# Fitting a nanobody to pyridoxal phosphate homeostasis protein

The surface in question is a largely helical patch, bordered by loops, on pyridoxal phosphate homeostasis protein from the FCB group of bacteria. It mixes charged side chains with hydrophobic ones.

Target sequence: MSLSGNLIEIREKIIRAQRRGGFSHPVLITAATKTHPPQVIEQAYASGLRCIGENKVQEAEEKFSLLPSLPGLEKRMIGHLQSNKINKAISLFDSIDSINSLSLADKLNVRANNCGKTVSVLLEINTSGEETKSGFNSQNDEEILACFELSNIKIKGLMTVGPFVKDKKETRKAFSLLRELKEGANSQIPSGYPKMKELSMGMSGDFEIAMEEGGTMVRLGTALFGPRREYMKQKKQ

Starting nanobody: EVQLVESGGGLVQAGESLRLSCAASGSVSYLIYMGWYRQPPGKQREGVAAISLIGETTYAESVKGRFAISKANAKNTVYLQMNSLRPEDTAVYYCKVRYRFQDYWGQGTQVTVSS

Modelled complex:
Amino acid sequence: MSLSGNLIEIREKIIRAQRRGGFSHPVLITAATKTHPPQVIEQAYASGLRCIGENKVQEAEEKFSLLPSLPGLEKRMIGHLQSNKINKAISLFDSIDSINSLSLADKLNVRANNCGKTVSVLLEINTSGEETKSGFNSQNDEEILACFELSNIKIKGLMTVGPFVKDKKETRKAFSLLRELKEGANSQIPSGYPKMKELSMGMSGDFEIAMEEGGTMVRLGTALFGPRREYMKQKKQ
Amino acid sequence: EVQLVESGGGLVQAGESLRLSCAASGSVSYLIYMGWYRQPPGKQREGVAAISLIGETTYAESVKGRFAISKANAKNTVYLQMNSLRPEDTAVYYCKVRYRFQDYWGQGTQVTVSS
């Protein structure tokens, strides 16, 4: 199945899922390009995709250095950001979608200030209820609101991976919680501060539920490119 | 609501040291920006020192090398260590914090440095 054929099918599923949830806003498809060579990024661009996401700063640095000019391609950091990689991430990405703590947000803010930049971010929320999972606490908005005081980051919205288990009810609860948290936090942001607009939620296995719950961005790898194991077999040949 | 309690001011001789403290009371989880300001007699209030959430410090040129700002996050307290005090350091010192989109100021503590 071609990338273009997959994309058509995905967009149709998004539209139908949004209709089921009562939504009609645009949805950004972020192509999750981790473990794929730079040629896959070029293919995604040729198919009309304009947003990619990478999980590792070092991999992204190597791959981006090999790309031709791709005007309008948005590059997002969607994986765990180590503190010692912040300066490099600022130089490589248009948005860092994986800010998972107030401490990391403040470190990014300091580094962005040193570079004279304002960096777009999403705050990653732990919607699972498990303490071992990454992200801001979903039960207390105080740290989320504190991030808005950081003058060199621009908080565009929230992100979640969702629960590890494949239970549709639990997945829906996680995505609904993310939406409610965004709206609750926005209601406490004073007039004159920009409000959050983005909900990055939903991956290959659960993006239809995310669309039903008001997601504005999805992160798709397998749904676009097929299973990673098939790619790795071809690479060994 | 945040209430700030400053302490540590007083009368000292030139060359001596003082340590100011400012404790924030109330249900405060995090303080994003904490600073010290001073108002010398007959002059406008001026910034002295500031410290960020992660501990990055800035200082006015007139106090660099003599003053040190620090904080104890567990106590929601900011400190100003003032060494090698000079008569021109005489002022009312105010702490300022920012919490939940609001600036909060202390009542001020007098520091007087005699020659």

Numbering is sequential along each chain, with no antibody scheme applied. All structures and binding changes here are computed, not measured. Each mutant is made from the best design so far, the incumbent, and compared with it. Substitutions are always in the binder, within its loops CDR1, CDR2 and CDR3.

## CDR2 and the Asp106 helix

Problem: Leu53 and Ile54 lie in CDR2 of the starting nanobody, which has no reliable placement on the target. What happens to binding with L53I/I54T?

Solution: It is predicted to improve, and the mutant becomes the incumbent. Ile53 rests against target Leu102 and Asp106. Thr54 lies along target Ser103, Asp106 and Lys107, hydrogen bonding to Asp106 through both side chain and backbone. A small hydroxyl-bearing residue plausibly suits this polar spot, though the two substitutions share the credit.

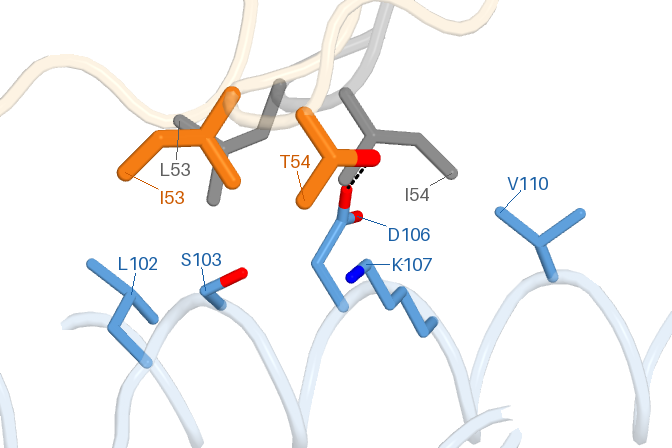
L53I/I54T near target Leu102, Ser103, Asp106 and Lys107, with old side chains gray, new ones orange and target residues blue. Each close-up shows one of several predicted models, with close polar atoms joined by dashes; the discussion ignores those that don't recur across predictions.

## CDR3 and its neighbours

Problem: In CDR1, Ser27 grazes target Glu142, and Tyr30 leans on target Leu102 and Glu143. In CDR3, Arg98 forms a salt bridge with target Glu149. Phe101 nestles among target Leu145, Phe148, Glu149, Pro190 and Tyr193, its backbone hydrogen bonding to Glu149. How does S27I/Y30H/R98V/F101D change affinity?

Solution: It probably lowers it sharply, and no dependable pose remains. Removing a salt bridge and putting a negative charge into a hydrophobic pocket beside a glutamate could each be costly.

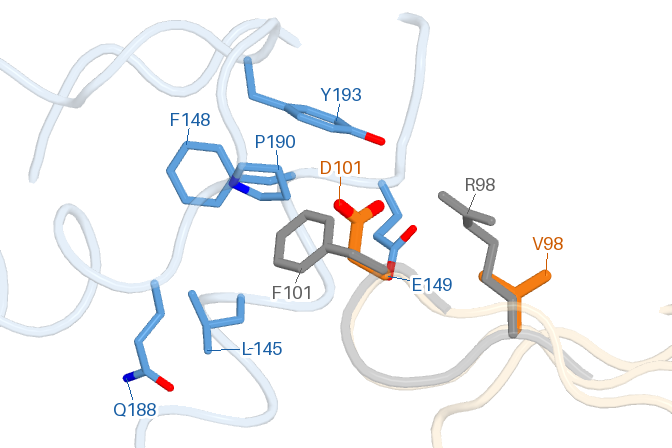
R98V and F101D overlaid on the incumbent's pose, near target Leu145, Phe148, Glu149 and Tyr193.

Problem: Does R98G/F101A, confined to the residues that pair with target Glu149 and fill the adjacent pocket, strengthen or weaken the complex?

Solution: It weakens it greatly in the prediction, leaving the placement uncertain. No negative charge is introduced here, so simply losing one or both large side chains seems sufficient.

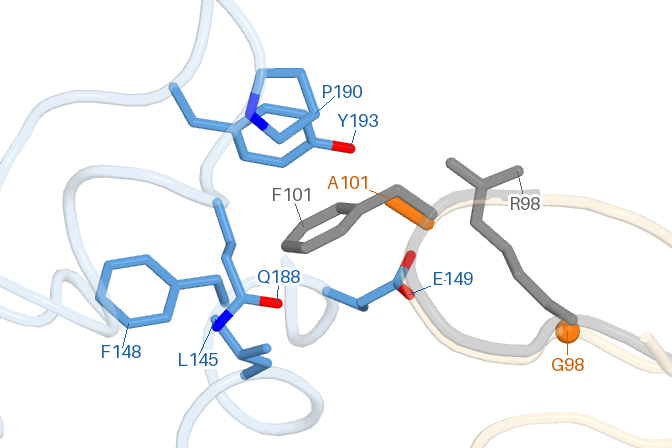
R98G/F101A overlaid on the incumbent's pose, near target Phe148, Glu149 and Pro190.

Problem: Ser29 hydrogen bonds to target Glu142, while Leu31 and Tyr33 make no lasting contact. Arg100 has a salt bridge to target Asp141 and a hydrogen bond to target Gln188. Assuming S29R/L31I/Y33I/R100K were built, would it beat the incumbent?

Solution: Probably not; they are expected to be even, so the incumbent stays. Arg29 forms a salt bridge with target Glu142, while binder Tyr99 loses its hydrogen bond there. Lys100 trades arginine's contacts for a backbone hydrogen bond to target Glu149, and neither isoleucine engages. Gains and losses may cancel.

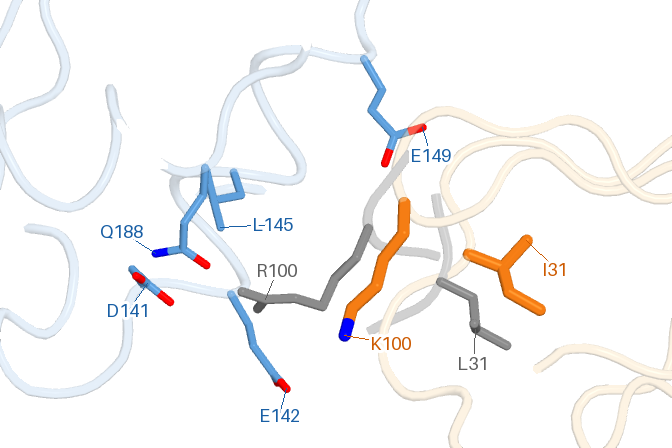
R100K and L31I, with target Asp141, Glu142, Glu149 and Gln188.

Problem: Ile53 touches target Leu102 and Asp106, and Phe101 occupies the pocket by target Phe148. Would I53G/F101I tighten or loosen the grip?

Solution: Loosen it badly, by prediction, with no trustworthy pose despite Arg98 being retained. Isoleucine may fill the pocket less well than a flat ring, but glycine also strips away CDR2 packing.

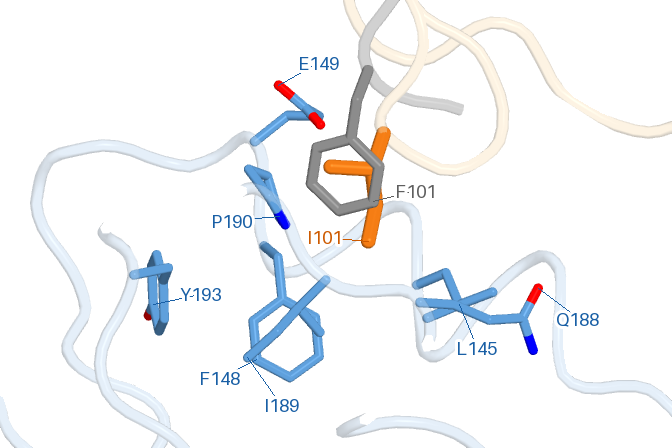
F101I among target Leu145, Phe148, Pro190 and Tyr193.

Problem: Met34 has no persistent contact, and Tyr99 hydrogen bonds to target Glu142. Can M34S/Y99H out-bind the incumbent?

Solution: No, it is predicted to fall short. His99 lacks that bond and only brushes target Glu149, perhaps because it is too short to reach Glu142. Ser34 makes no steady contact, although replacing a usually buried methionine could unsettle the nanobody itself.

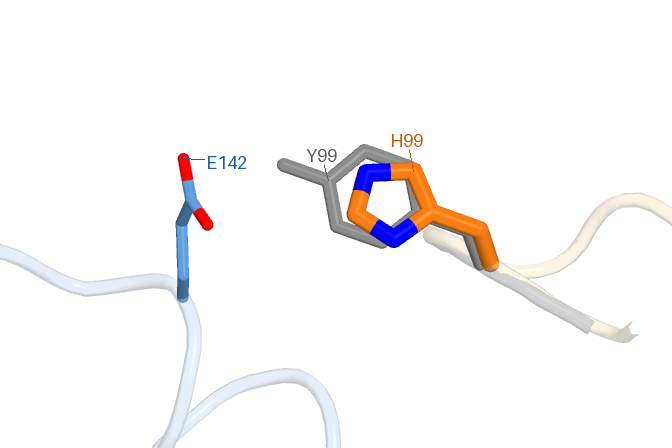
Y99H with target Glu142.

## CDR2 and CDR3 together

Problem: Ser52 hydrogen bonds to target Asp106, Glu56 lies against target Val110, Thr57 has no stable contact, and Tyr99 bonds to target Glu142. What happens to binding with S52T/E56Y/T57P/Y99R?

Solution: Modelled binding improves, and all four substitutions carry forward. Thr52 keeps the hydrogen bond, Tyr56 covers Val110, and Pro57 stays off the target. Arg99 makes a salt bridge with Glu142, while binder Ser29 loses its bond to that residue. Charge pairing and a ring against valine are both plausible contributors.

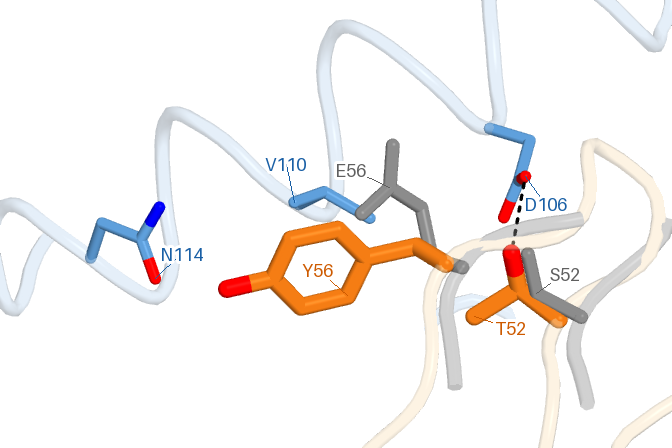
E56Y and S52T beside target Asp106, Val110 and Asn114.

Problem: Thr52 and Ile53 meet target Asp106, Arg99 pairs with target Glu142, and Phe101 fills its pocket. How does T52I/I53V/R99G/F101I change affinity?

Solution: It probably falls steeply, and the binder cannot be placed with confidence. A hydroxyl, a positive charge and an aromatic ring disappear together, so no single cause can be assigned.

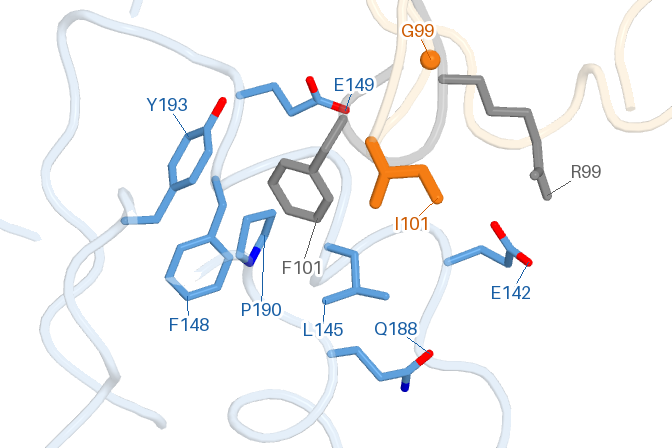
F101I and R99G overlaid on the incumbent's pose, near target Glu142, Phe148 and Tyr193.

Problem: Thr52, Ile53 and Tyr56 line the target helix from Leu102 to Val110. Arg98 pairs with target Glu149 and now hydrogen bonds to target Tyr193. Does T52S/I53V/Y56R/R98N strengthen or weaken the complex?

Solution: The computed complex is much weaker and has no settled pose. Serine has already served at position 52, which points toward the other substitutions. Neutral Asn98 cannot form the salt bridge, and Arg56 brings positive charge near target Arg111.

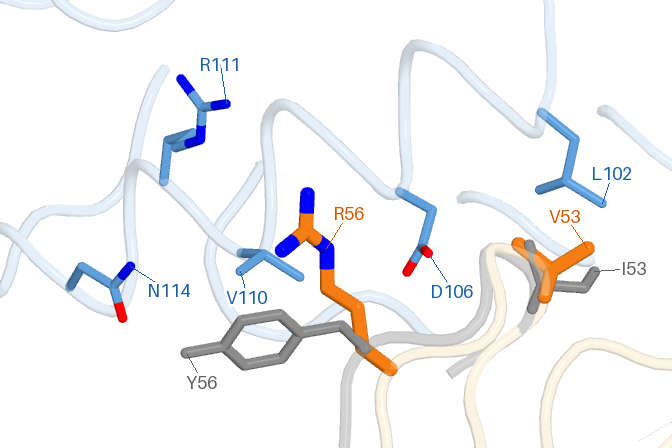
Y56R and I53V with target Leu102, Asp106, Val110 and Arg111.

## The rim and centre of the interface

Problem: Neither Val28 in CDR1 nor Gly55 in CDR2 holds a steady contact. Assuming V28T/G55D were built, would it beat the incumbent?

Solution: Most likely, yes, and it takes over. Neither new residue engages the target, but binder Tyr33 gains a hydrogen bond to the backbone of target Glu149. The loops may settle differently; direct contacts at the substituted positions do not explain the gain.

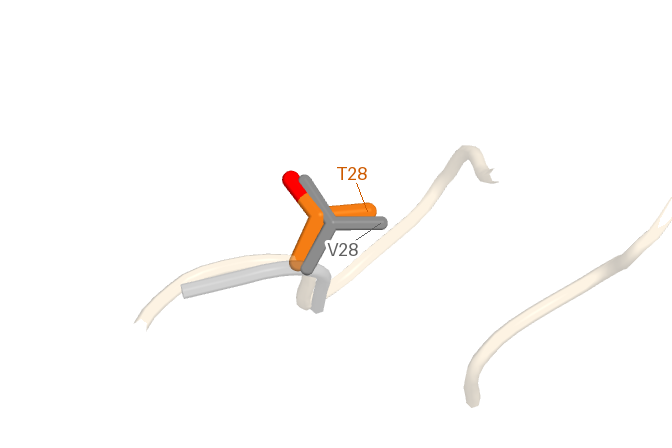
V28T, with no target residue near enough to draw.

Problem: Gln102 in the binder's CDR3 has no lasting contact. Would Q102K tighten or loosen the grip?

Solution: Neither, likely, so the incumbent stands. The lysine finds no partner either, suggesting that extra positive charge does little without an acid in reach.

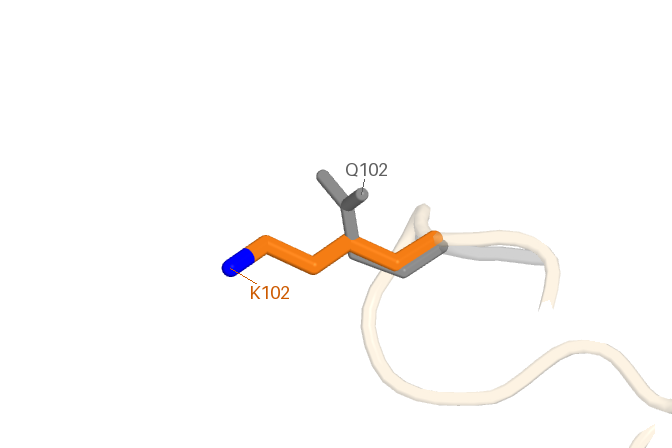
Q102K, with no target residue close enough to show.

Problem: Ile32 in CDR1 presses on target Ala146 and Glu149. Arg98 and Arg99 pair with target Glu149 and Glu142, and Phe101 sits in its pocket. Can I32H/R98N/R99K/F101S out-bind the incumbent?

Solution: No, it is predicted to fall far short, with no credible pose. Lys99 preserves a charge, but the others put polar, largely neutral groups in place of hydrophobic packing and a salt bridge, probably undermining the hold around Glu149.

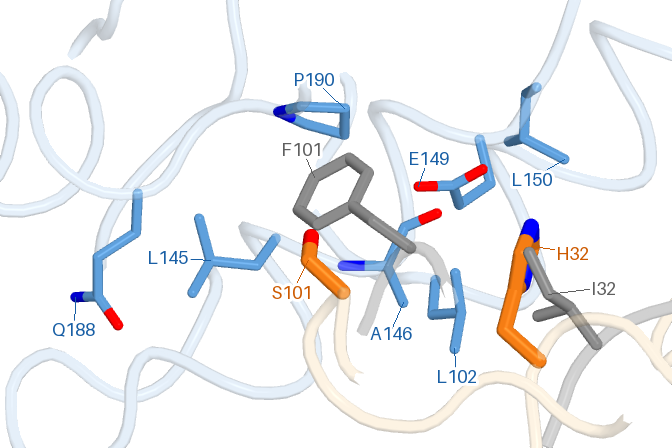
F101S and I32H near target Leu145, Ala146, Glu149 and Pro190.

## Around Val110 and Glu149

Problem: Tyr56 in CDR2 rests on target Val110. What happens to binding with Y56Q?

Solution: Predicted binding gets weaker. Gln56 still touches Val110, and binder Ile53 regains contact with target Asp106, but binder Tyr33 loses its bond to the target backbone. The ring probably covers valine better than a slim polar chain does, consistent with the earlier gain when tyrosine replaced glutamate.

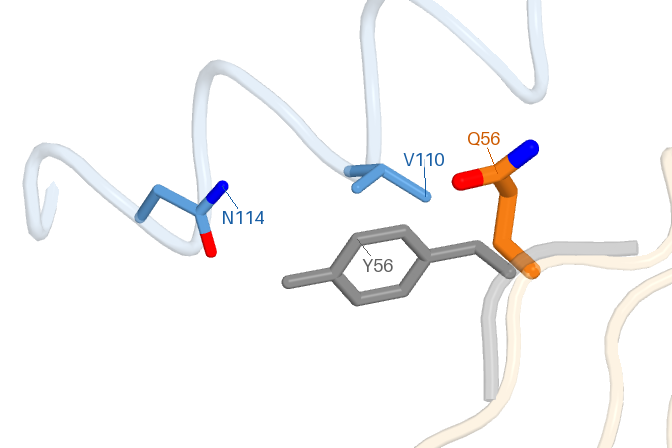
Y56Q beside target Val110 and Asn114.

Problem: Tyr33 in CDR1 lies against target Glu149 and hydrogen bonds to its backbone. How does Y33K change affinity?

Solution: It probably raises it, and the mutant is the new incumbent. Lys33 keeps both interactions, while binder Ile53 picks up packing against target Asp106. Positive charge may suit this acidic neighbourhood, although no salt bridge from Lys33 appears.

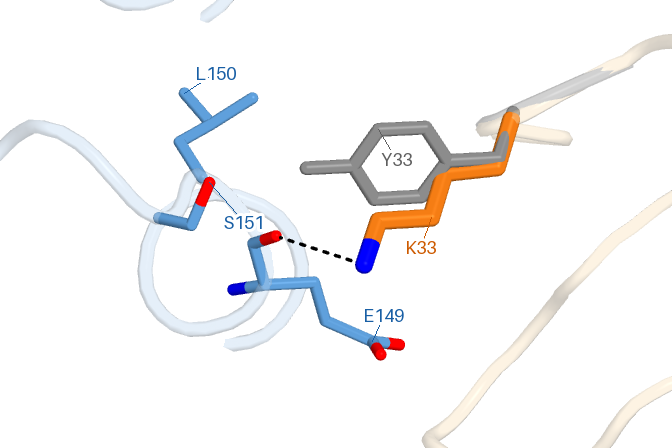
Y33K near target Glu149, Leu150 and Ser151.

Problem: Arg98 lies along target Glu149 and forms a salt bridge with it. Does R98I strengthen or weaken the complex?

Solution: It weakens it severely in the model, and the pose becomes unreliable. This lone substitution shows how much the prediction depends on Arg98. Valine, glycine and asparagine here also accompanied large losses, suggesting a need for arginine's reach and charge.

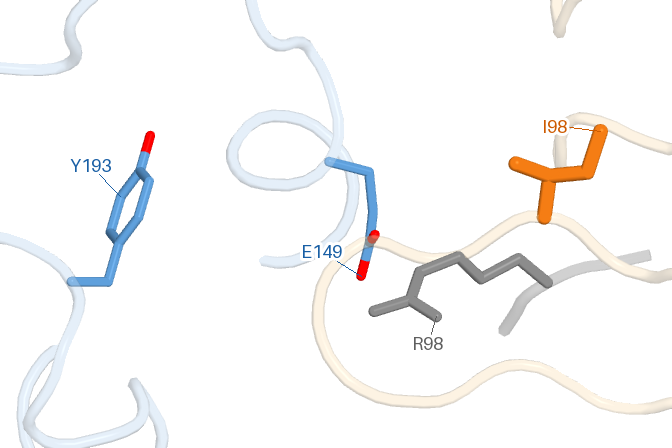
R98I with target Glu149 and Tyr193.

## What the target wants

The best design carries V28T/Y33K/S52T/L53I/I54T/G55D/E56Y/T57P/Y99R. It is predicted to bind far better than the start, with a confidently modelled interface.

Final nanobody: EVQLVESGGGLVQAGESLRLSCAASGSTSYLIKMGWYRQPPGKQREGVAAITITDYPTYAESVKGRFAISKANAKNTVYLQMNSLRPEDTAVYYCKVRRRFQDYWGQGTQVTVSS

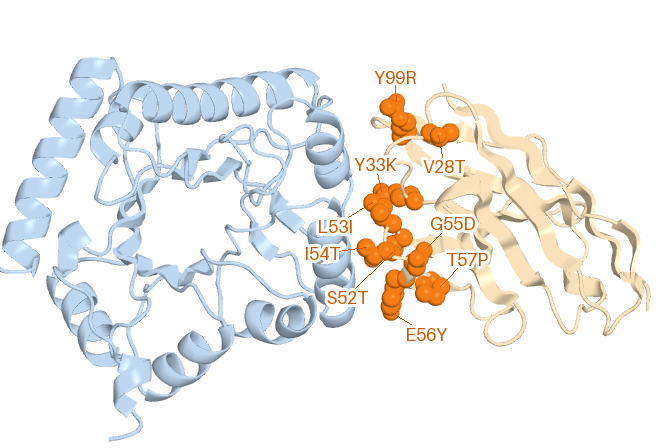
The whole final complex, with the target pale blue, the binder pale orange and side chains that differ from the start as orange spheres.

The predictions favor long, positive side chains facing the target's acids. Arg98 against target Glu149 has the clearest support. Arg99 pairs with target Glu142 and Arg100 with target Asp141, though position 100 tolerates lysine alongside other substitutions. Lysine is preferred to tyrosine at position 33, beside Glu149.

They also favor keeping aromatic Phe101 in the pocket of target Leu145, Phe148, Pro190 and Tyr193. Every mutant lacking it fares far worse, although it is never replaced alone. In CDR1, Tyr30 and Ile32 add packing along the acidic helix.

In CDR2, the favored arrangement places small hydroxyl-bearing residues at 52 and 54 to bond with target Asp106, isoleucine at 53 against target Leu102, and tyrosine at 56 over target Val110.

The predictions argue against neutralizing position 98, shrinking Phe101 or making it polar, and exchanging the Tyr56 ring for a slim polar chain. Added positive charge with no partner, as at binder position 102, offers no expected benefit.